The starting design is an antibody Fv, modelled against a largely helical surface of an HTH merR-type domain-containing protein.

Target: MTIAEVSRKYNLSADTLRYYERIGLIPTVHRSKSGIRDYTVEDCAWVEFAKCMRGAGIQVEALIEYVSLFQQGEDTTEARKQILIEQRELLLERMEEMRQTLERLNSKIDRYEQTVAVAEQKLRRE

Starting design: VH: QVQLVESGGGVVQPGRSLRLSCAASGFTFSKYAMHWVRQAPGKGLEWVAVIFDDGDDKYSVDSVKGRFTISRDNSKNTLFLQMNSLRAEDTAVYYCAKNKDPGGRPNAMDVWGQGTTVTVSS VL: QSVLTQPPSVSAAPGQKVTISCSGSSSNEGYIGASWYQQLPGTAPKLLIYDYTKRPSGIPDRFSGSKSGTSTTLGITGLQTGDEADYYCGTLDVDKISYVFGGGTKLTVL

Predicted starting complex, target first:
Amino acid sequence: MTIAEVSRKYNLSADTLRYYERIGLIPTVHRSKSGIRDYTVEDCAWVEFAKCMRGAGIQVEALIEYVSLFQQGEDTTEARKQILIEQRELLLERMEEMRQTLERLNSKIDRYEQTVAVAEQKLRRE
Amino acid sequence: QVQLVESGGGVVQPGRSLRLSCAASGFTFSKYAMHWVRQAPGKGLEWVAVIFDDGDDKYSVDSVKGRFTISRDNSKNTLFLQMNSLRAEDTAVYYCAKNKDPGGRPNAMDVWGQGTTVTVSS
Amino acid sequence: QSVLTQPPSVSAAPGQKVTISCSGSSSNEGYIGASWYQQLPGTAPKLLIYDYTKRPSGIPDRFSGSKSGTSTTLGITGLQTGDEADYYCGTLDVDKISYVFGGGTKLTVL
Repeated sequence: MTIAEVSRKYNLSADTLRYYERIGLIPTVHRSKSGIRDYTVEDCAWVEFAKCMRGAGIQVEALIEYVSLFQQGEDTTEARKQILIEQRELLLERMEEMRQTLERLNSKIDRYEQTVAVAEQKLRRE
Repeated sequence: QVQLVESGGGVVQPGRSLRLSCAASGFTFSKYAMHWVRQAPGKGLEWVAVIFDDGDDKYSVDSVKGRFTISRDNSKNTLFLQMNSLRAEDTAVYYCAKNKDPGGRPNAMDVWGQGTTVTVSS
Repeated sequence: QSVLTQPPSVSAAPGQKVTISCSGSSSNEGYIGASWYQQLPGTAPKLLIYDYTKRPSGIPDRFSGSKSGTSTTLGITGLQTGDEADYYCGTLDVDKISYVFGGGTKLTVL
């Protein structure tokens, strides 16, 4: 697939796709005989993986290390698992922060309804 | 022995153009990403642009997109910055910098030139 | 542009230790590596630390880098009057497809 086709399929700009390759977030992309990027099925799978993990807030350094370890072979399976475990723990921490924020918002909403309800009762005669 | 020498700075009016050059020596220029970084008088460092080893992939800070173009000539070991539609806020010392690792991420600049001064004033 | 925060200034006496912090305004998920640069008055910046903790050849071991949570720190021990300079952190920001510097810290050696 051309970079334009991949860009449309995954909704990532061509600049982003080139940059992902340059920084090691995806492996080196296959090239045609003329030197133009020609994404294989495997290249596209890496693009999808990178997009998904970044969308979930996984640290870019962790993903680069994961890609690097994967390219080294099967001996790195446990190391790669540990990267994902560490990133899961970071994600759980962020989820707890969001939960606490939601609780504070719910409390403000509840107090607002109480304040409005009291004000409305004061305005009524009957 | 690694050296970077900038040239092409000067005083110009707003809306004009300048082309900066950076002559590189003492390393295999074609293997390294190269950066431009600027520093306005009395201010901090601002990254401007990077160009990767073969010249195909280039990126710049949003404030200069569409106005500045980074380029390189690997046969002459020279980095360029074409600056069009110059504004007063572009006034700065412009540094050429070499990325530390060949073929690597552009996250560290280990060799810097001494800079060339660009002043944009009416 | 950048939201990397450094203290504007720090000071200490010769022989003492200082630390300079560098932190993002939010999560650092899109950052790759932190580098530290020294800029002596009237000179170009010089790389002191790369990849959080590594020293290039020729940088004395009294300069050190560390990472803790979302913050990166430059440590300088055995302060000398020649260390009086501006210090900048920098990192690659993948989400912005750019490199970003902190605002800089002026070190004064009393």

All structures and binding effects here come from computation, not measurement. Numbering is sequential along each chain. Binder residues are labelled HC (heavy chain) or LC (light chain), and unlabelled residues are the target's.

In CDR-H2, HC D53, HC D54 and HC D57 form salt bridges with R22, and HC F52 rests against it. CDR-H3, CDR-L1 and CDR-L3 cover the hydrophobic Y19, I23, V60 and I64. LC D95 pairs with R54, while LC G33, LC Y52 and LC K67 make polar contacts with E61. Each round mutates the best design so far, called the template.

## Round 1

Scoring of HC D53R + LC N28R + LC V94Q places it far below the template in predicted binding. Originally, HC D53 pairs with R22, LC N28 grazes Q59, and LC V94 sits among Y19, I23 and V60. The variant has no reliable pose, so charge repulsion at R22 and a polar group in a hydrophobic patch are only plausible causes.

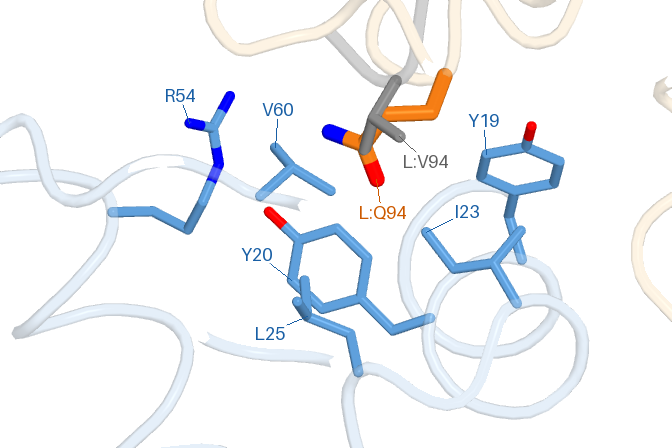
LC V94Q near Y19, I23 and V60, with the old side chain gray, the new one orange and target residues blue. These views use one predicted model apiece and draw its polar contacts as dashes; the text goes by what most predictions agree on, which may be fewer bonds.

## Round 2

Carrying HC D57W + HC Y59H, the Fv is predicted to bind far more weakly than the template. HC D57 forms salt bridges with R22 and R37, while HC Y59 lies against D15 and Y19 and hydrogen-bonds to their backbone. The variant cannot be placed with confidence. Tryptophan lacks the charge, and histidine may be too short to reach that backbone.

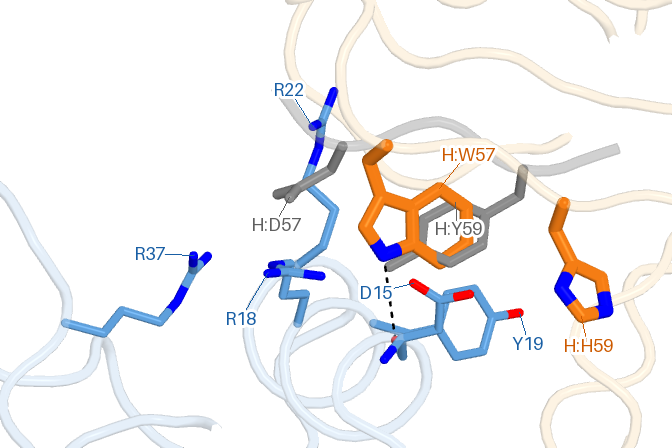
HC D57W + HC Y59H with D15, Y19, R22 and R37.

## Round 3

The HC D56E + LC E29G + LC I32V variant is computed to be a stronger binder, and it becomes the template. LC G29 keeps the backbone hydrogen bond to V60 but gives up contacts with R54, G57, Q59 and R94, and LC N28 now makes a backbone hydrogen bond to R54. LC V32 retains V60, E61 and I64 while releasing I23. HC position 56 makes no lasting contact either way. The changes are mostly losses and do not readily explain the gain.

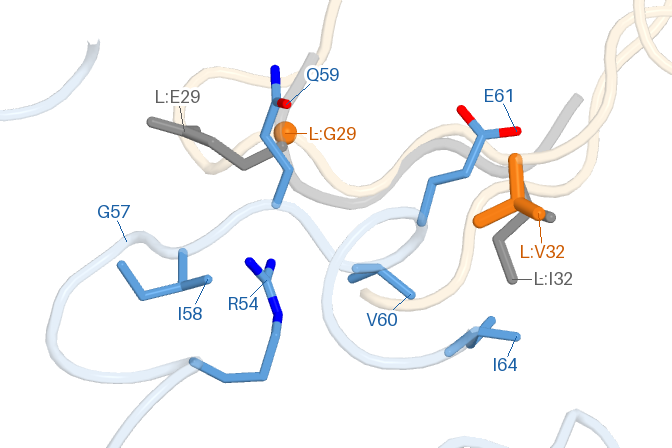
LC E29G + LC I32V with R54, V60, E61 and I64.

## Round 4

For HC D57I + LC G30E, the prediction is a large regression. In this template HC D57 pairs with R18 as well as R22 and R37, which isoleucine cannot do. LC G30 skims R54 and V60, where glutamate may not fit. No dependable pose emerges, and either mutation could be responsible.

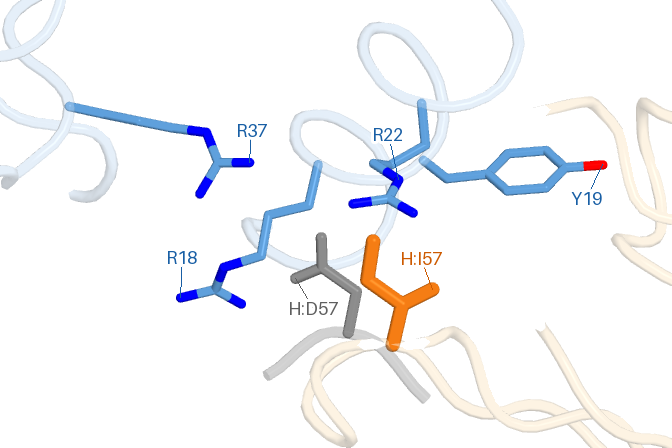
HC D57I with R18, Y19, R22 and R37.

## Round 5

Due to HC D57R + LC Y52F + LC L92I, the modelled interaction is severely undermined. The pose is uncertain, but arginine replaces an acid that faced three target arginines, so repulsion is likely. Phenylalanine also lacks the hydroxyl with which LC Y52 bonds to E61. LC L92 had only glancing contact with Y19 and I23.

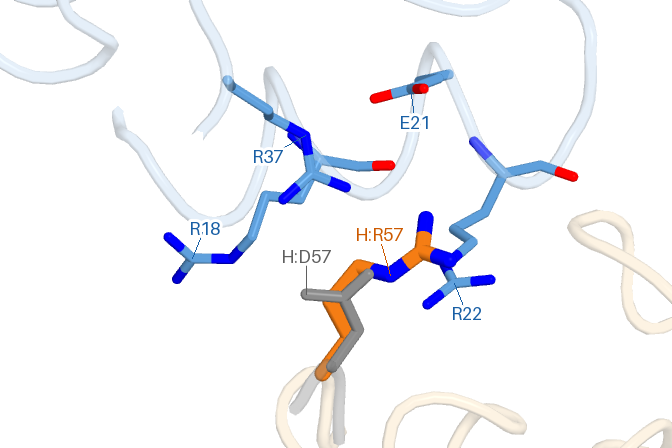
HC D57R laid onto the template's pose, with R18, E21, R22 and R37.

## Round 6

The HC F52Y + HC D53L variant's predicted affinity sinks far below the template's. HC Y52 still rests on R22, but HC L53 loses its salt bridge there. HC D54 also loses its bridge, HC D57 its packing against R22, and HC Y59 its hydrogen bond to D15, suggesting a disturbance across the loop.

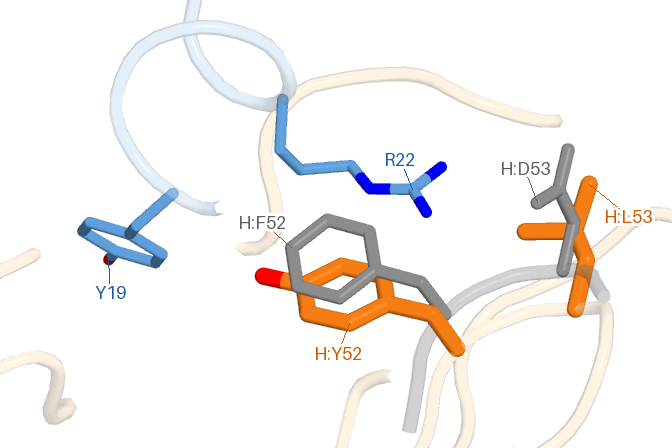
HC F52Y + HC D53L with Y19 and R22.

## Round 7

Scoring of HC Y59D + LC S98Y puts its expected binding below the template's. HC D59 loses the tyrosine's hold on D15 and Y19, and LC Y98 loses the serine's faint contact with Y19. The Fv shifts, gaining polar contacts with T28, E65 and Y19 but separating HC D57 from R18 and breaking the LC N28 bond to R54. The new contacts apparently do not compensate.

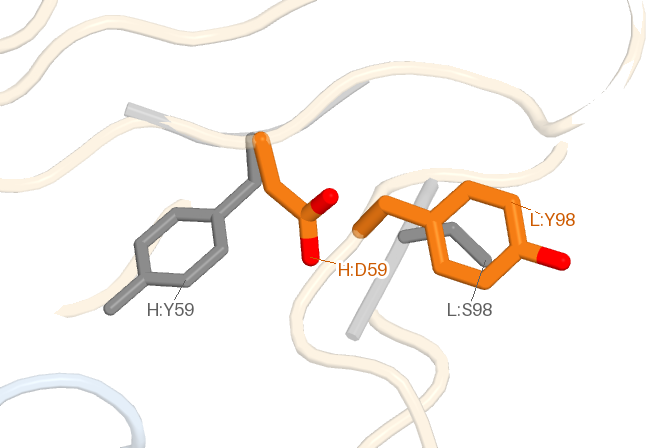
HC Y59D + LC S98Y, with the old binder laid onto the new pose and no target residue near enough to draw.

## Round 8

Carrying HC R105P + LC A34V, the Fv is expected to bind more strongly, and both mutations enter the template. HC P105 keeps the arginine's contact with I23 but not I64, and LC position 34 stays off the target. HC F52 gains Y19, and the LC G33 backbone bond to E61, which had lapsed, returns. Proline may stiffen CDR-H3 or relieve positive charge near R22, though the valine could also contribute indirectly.

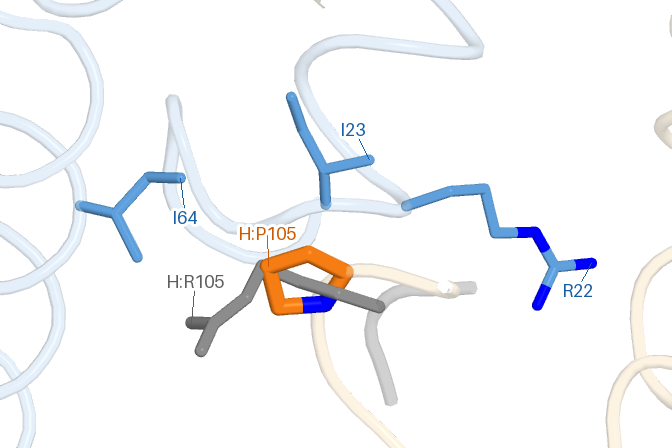
HC R105P with R22, I23 and I64.

## Round 9

The HC Y59R + HC P105I variant is modelled as a far weaker binder than the template, with no trustworthy pose. It replaces both the tyrosine that holds D15 and Y19 and the proline against I23. A positive charge near R18 or a looser CDR-H3 might explain the drop.

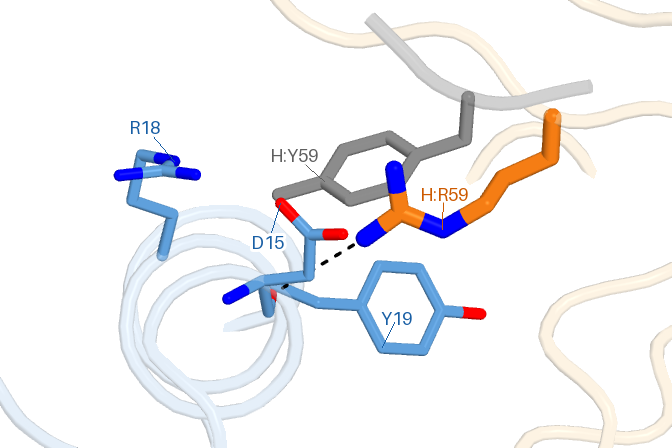
HC Y59R with D15, R18 and Y19.

## Round 10

For LC I97L + LC S98A, the prediction is an improvement, and the pair is carried forward. LC L97 keeps T16 and Y19 and adds D15, while LC A98 grazes Y19 as serine did. LC L92 now settles against Y19 too. Closer packing of CDR-L3 along this helix is a reasonable explanation, though neither mutation is tested alone.

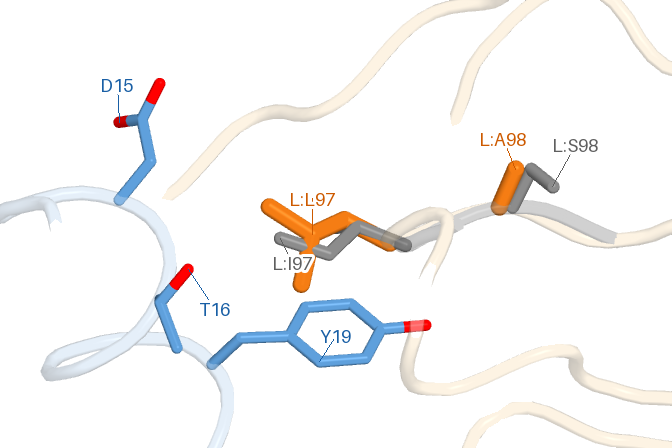
LC I97L + LC S98A with D15, T16 and Y19.

## Round 11

With HC D54S + LC Y31F, computed binding is essentially undisturbed, and the template stays. HC S54 loses the salt bridge to R22, while LC F31 brushes E61 as tyrosine did. That bridge seems dispensable, perhaps because two other aspartates already engage R22.

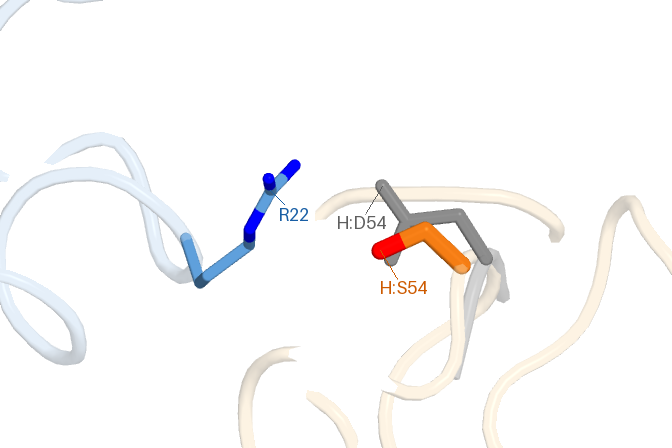
HC D54S with R22.

## Round 12

The HC F52Q + LC G30A variant's predicted affinity falls far below the template's. HC Q52 keeps R22 but loses Y19, and LC A30 skims R54 and V60 as glycine did. HC D57 loses its R22 packing and R37 bridge, and HC Y59 its hydrogen bond to Y19. The phenyl ring may help position these neighbours, although a cost from replacing glycine cannot be excluded.

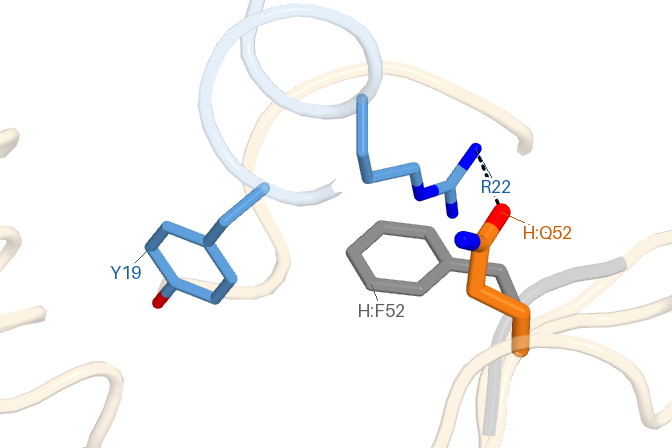
HC F52Q with Y19 and R22.

## Round 13

Scoring of HC F52Y + HC D53Y + LC Y31N predicts binding far below the template's. HC Y52 keeps R22 but leaves Y19, as does LC L92. HC Y53 trades a salt bridge for a light touch on R22, and LC position 31 remains marginal at E61. Lost charge pairing and poorer cover of Y19 are both plausible causes.

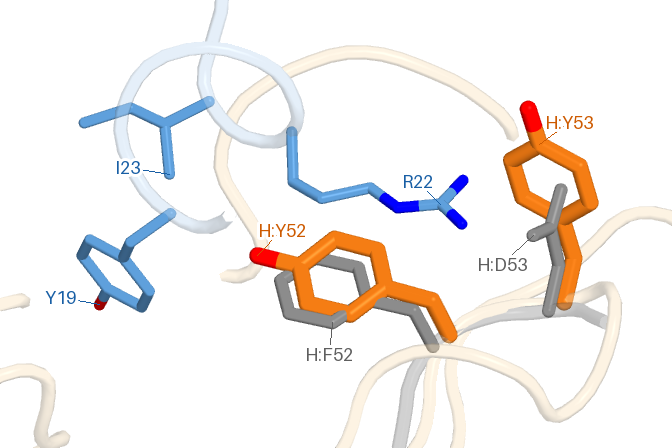
HC F52Y + HC D53Y with Y19, R22 and I23.

## Round 14

Carrying LC G33H + LC V94L, the Fv is predicted to bind more weakly than the template. LC H33 loses the backbone bond to E61, and LC L94 exchanges Y19 for R54 while keeping I23 and V60. HC F52 and LC L92 also leave Y19, and the LC G29 bond to V60 breaks. The larger side chains may crowd a close fit.

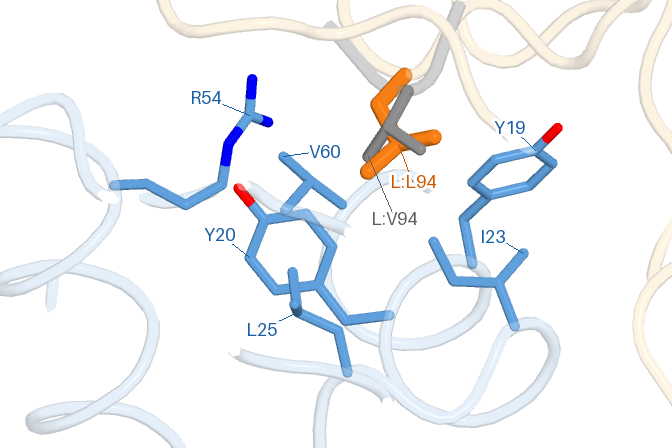
LC V94L with Y19, I23, R54 and V60.

## Round 15

The HC D53W + LC L97A variant is computed to be a weaker binder than the template. HC W53 lies against R22 instead of forming a salt bridge, and LC A97 reaches Y19 but no longer D15 or T16. LC L92 loses Y19, while HC P105 gains I64. The new packing apparently falls short of what is removed.

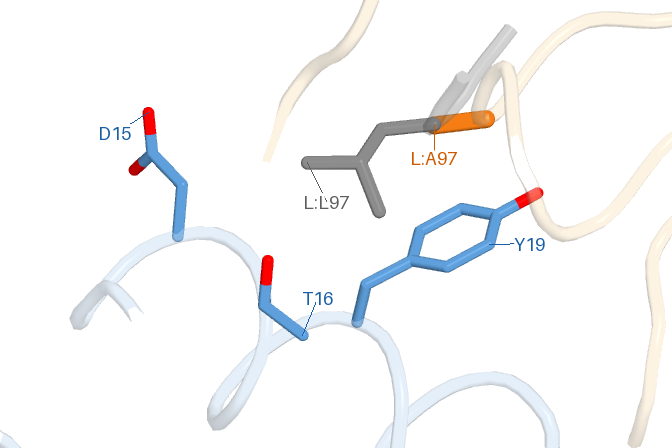
LC L97A with D15, T16 and Y19.

## What the target wants

The best design combines rounds 3, 8 and 10: HC D56E + HC R105P + LC E29G + LC I32V + LC A34V + LC I97L + LC S98A. It has a confidently modelled interface and is predicted to bind far better than the start.

Final design: VH: QVQLVESGGGVVQPGRSLRLSCAASGFTFSKYAMHWVRQAPGKGLEWVAVIFDDGEDKYSVDSVKGRFTISRDNSKNTLFLQMNSLRAEDTAVYYCAKNKDPGGPPNAMDVWGQGTTVTVSS VL: QSVLTQPPSVSAAPGQKVTISCSGSSSNGGYVGVSWYQQLPGTAPKLLIYDYTKRPSGIPDRFSGSKSGTSTTLGITGLQTGDEADYYCGTLDVDKLAYVFGGGTKLTVL

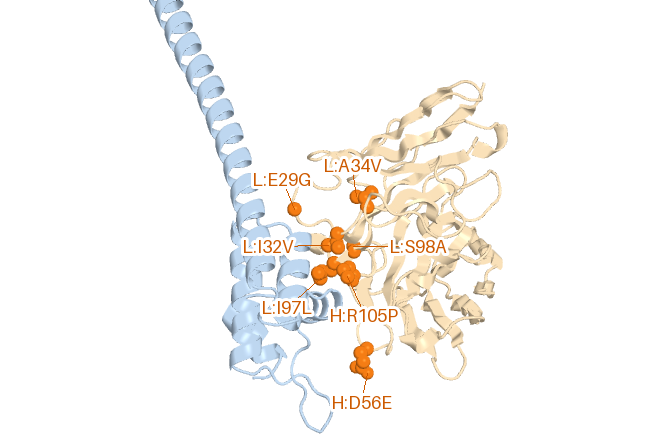
The final complex, with the target pale blue, the binder pale orange and side chains that differ from the start as orange spheres.

Every round combines mutations, so preferences at single positions are inferences. The predictions favor aspartate at HC 53, facing R22, and at HC 57, facing R18, R22 and R37. The acid at HC 54 appears optional. Around Y19 and I23 they favor aromatic HC F52 and HC Y59, with nonpolar HC P105, LC L92, LC V94 and LC L97. Near V60 and E61 they favor compact LC G29, LC V32 and LC G33, in a design that retains LC Y52 and LC K67 against E61 and LC D95 against R54.

The predictions argue against neutral or positive replacements at HC 53 and HC 57, extra bulk at LC 30, LC 33 and LC 94, and mutations that loosen the packing around Y19.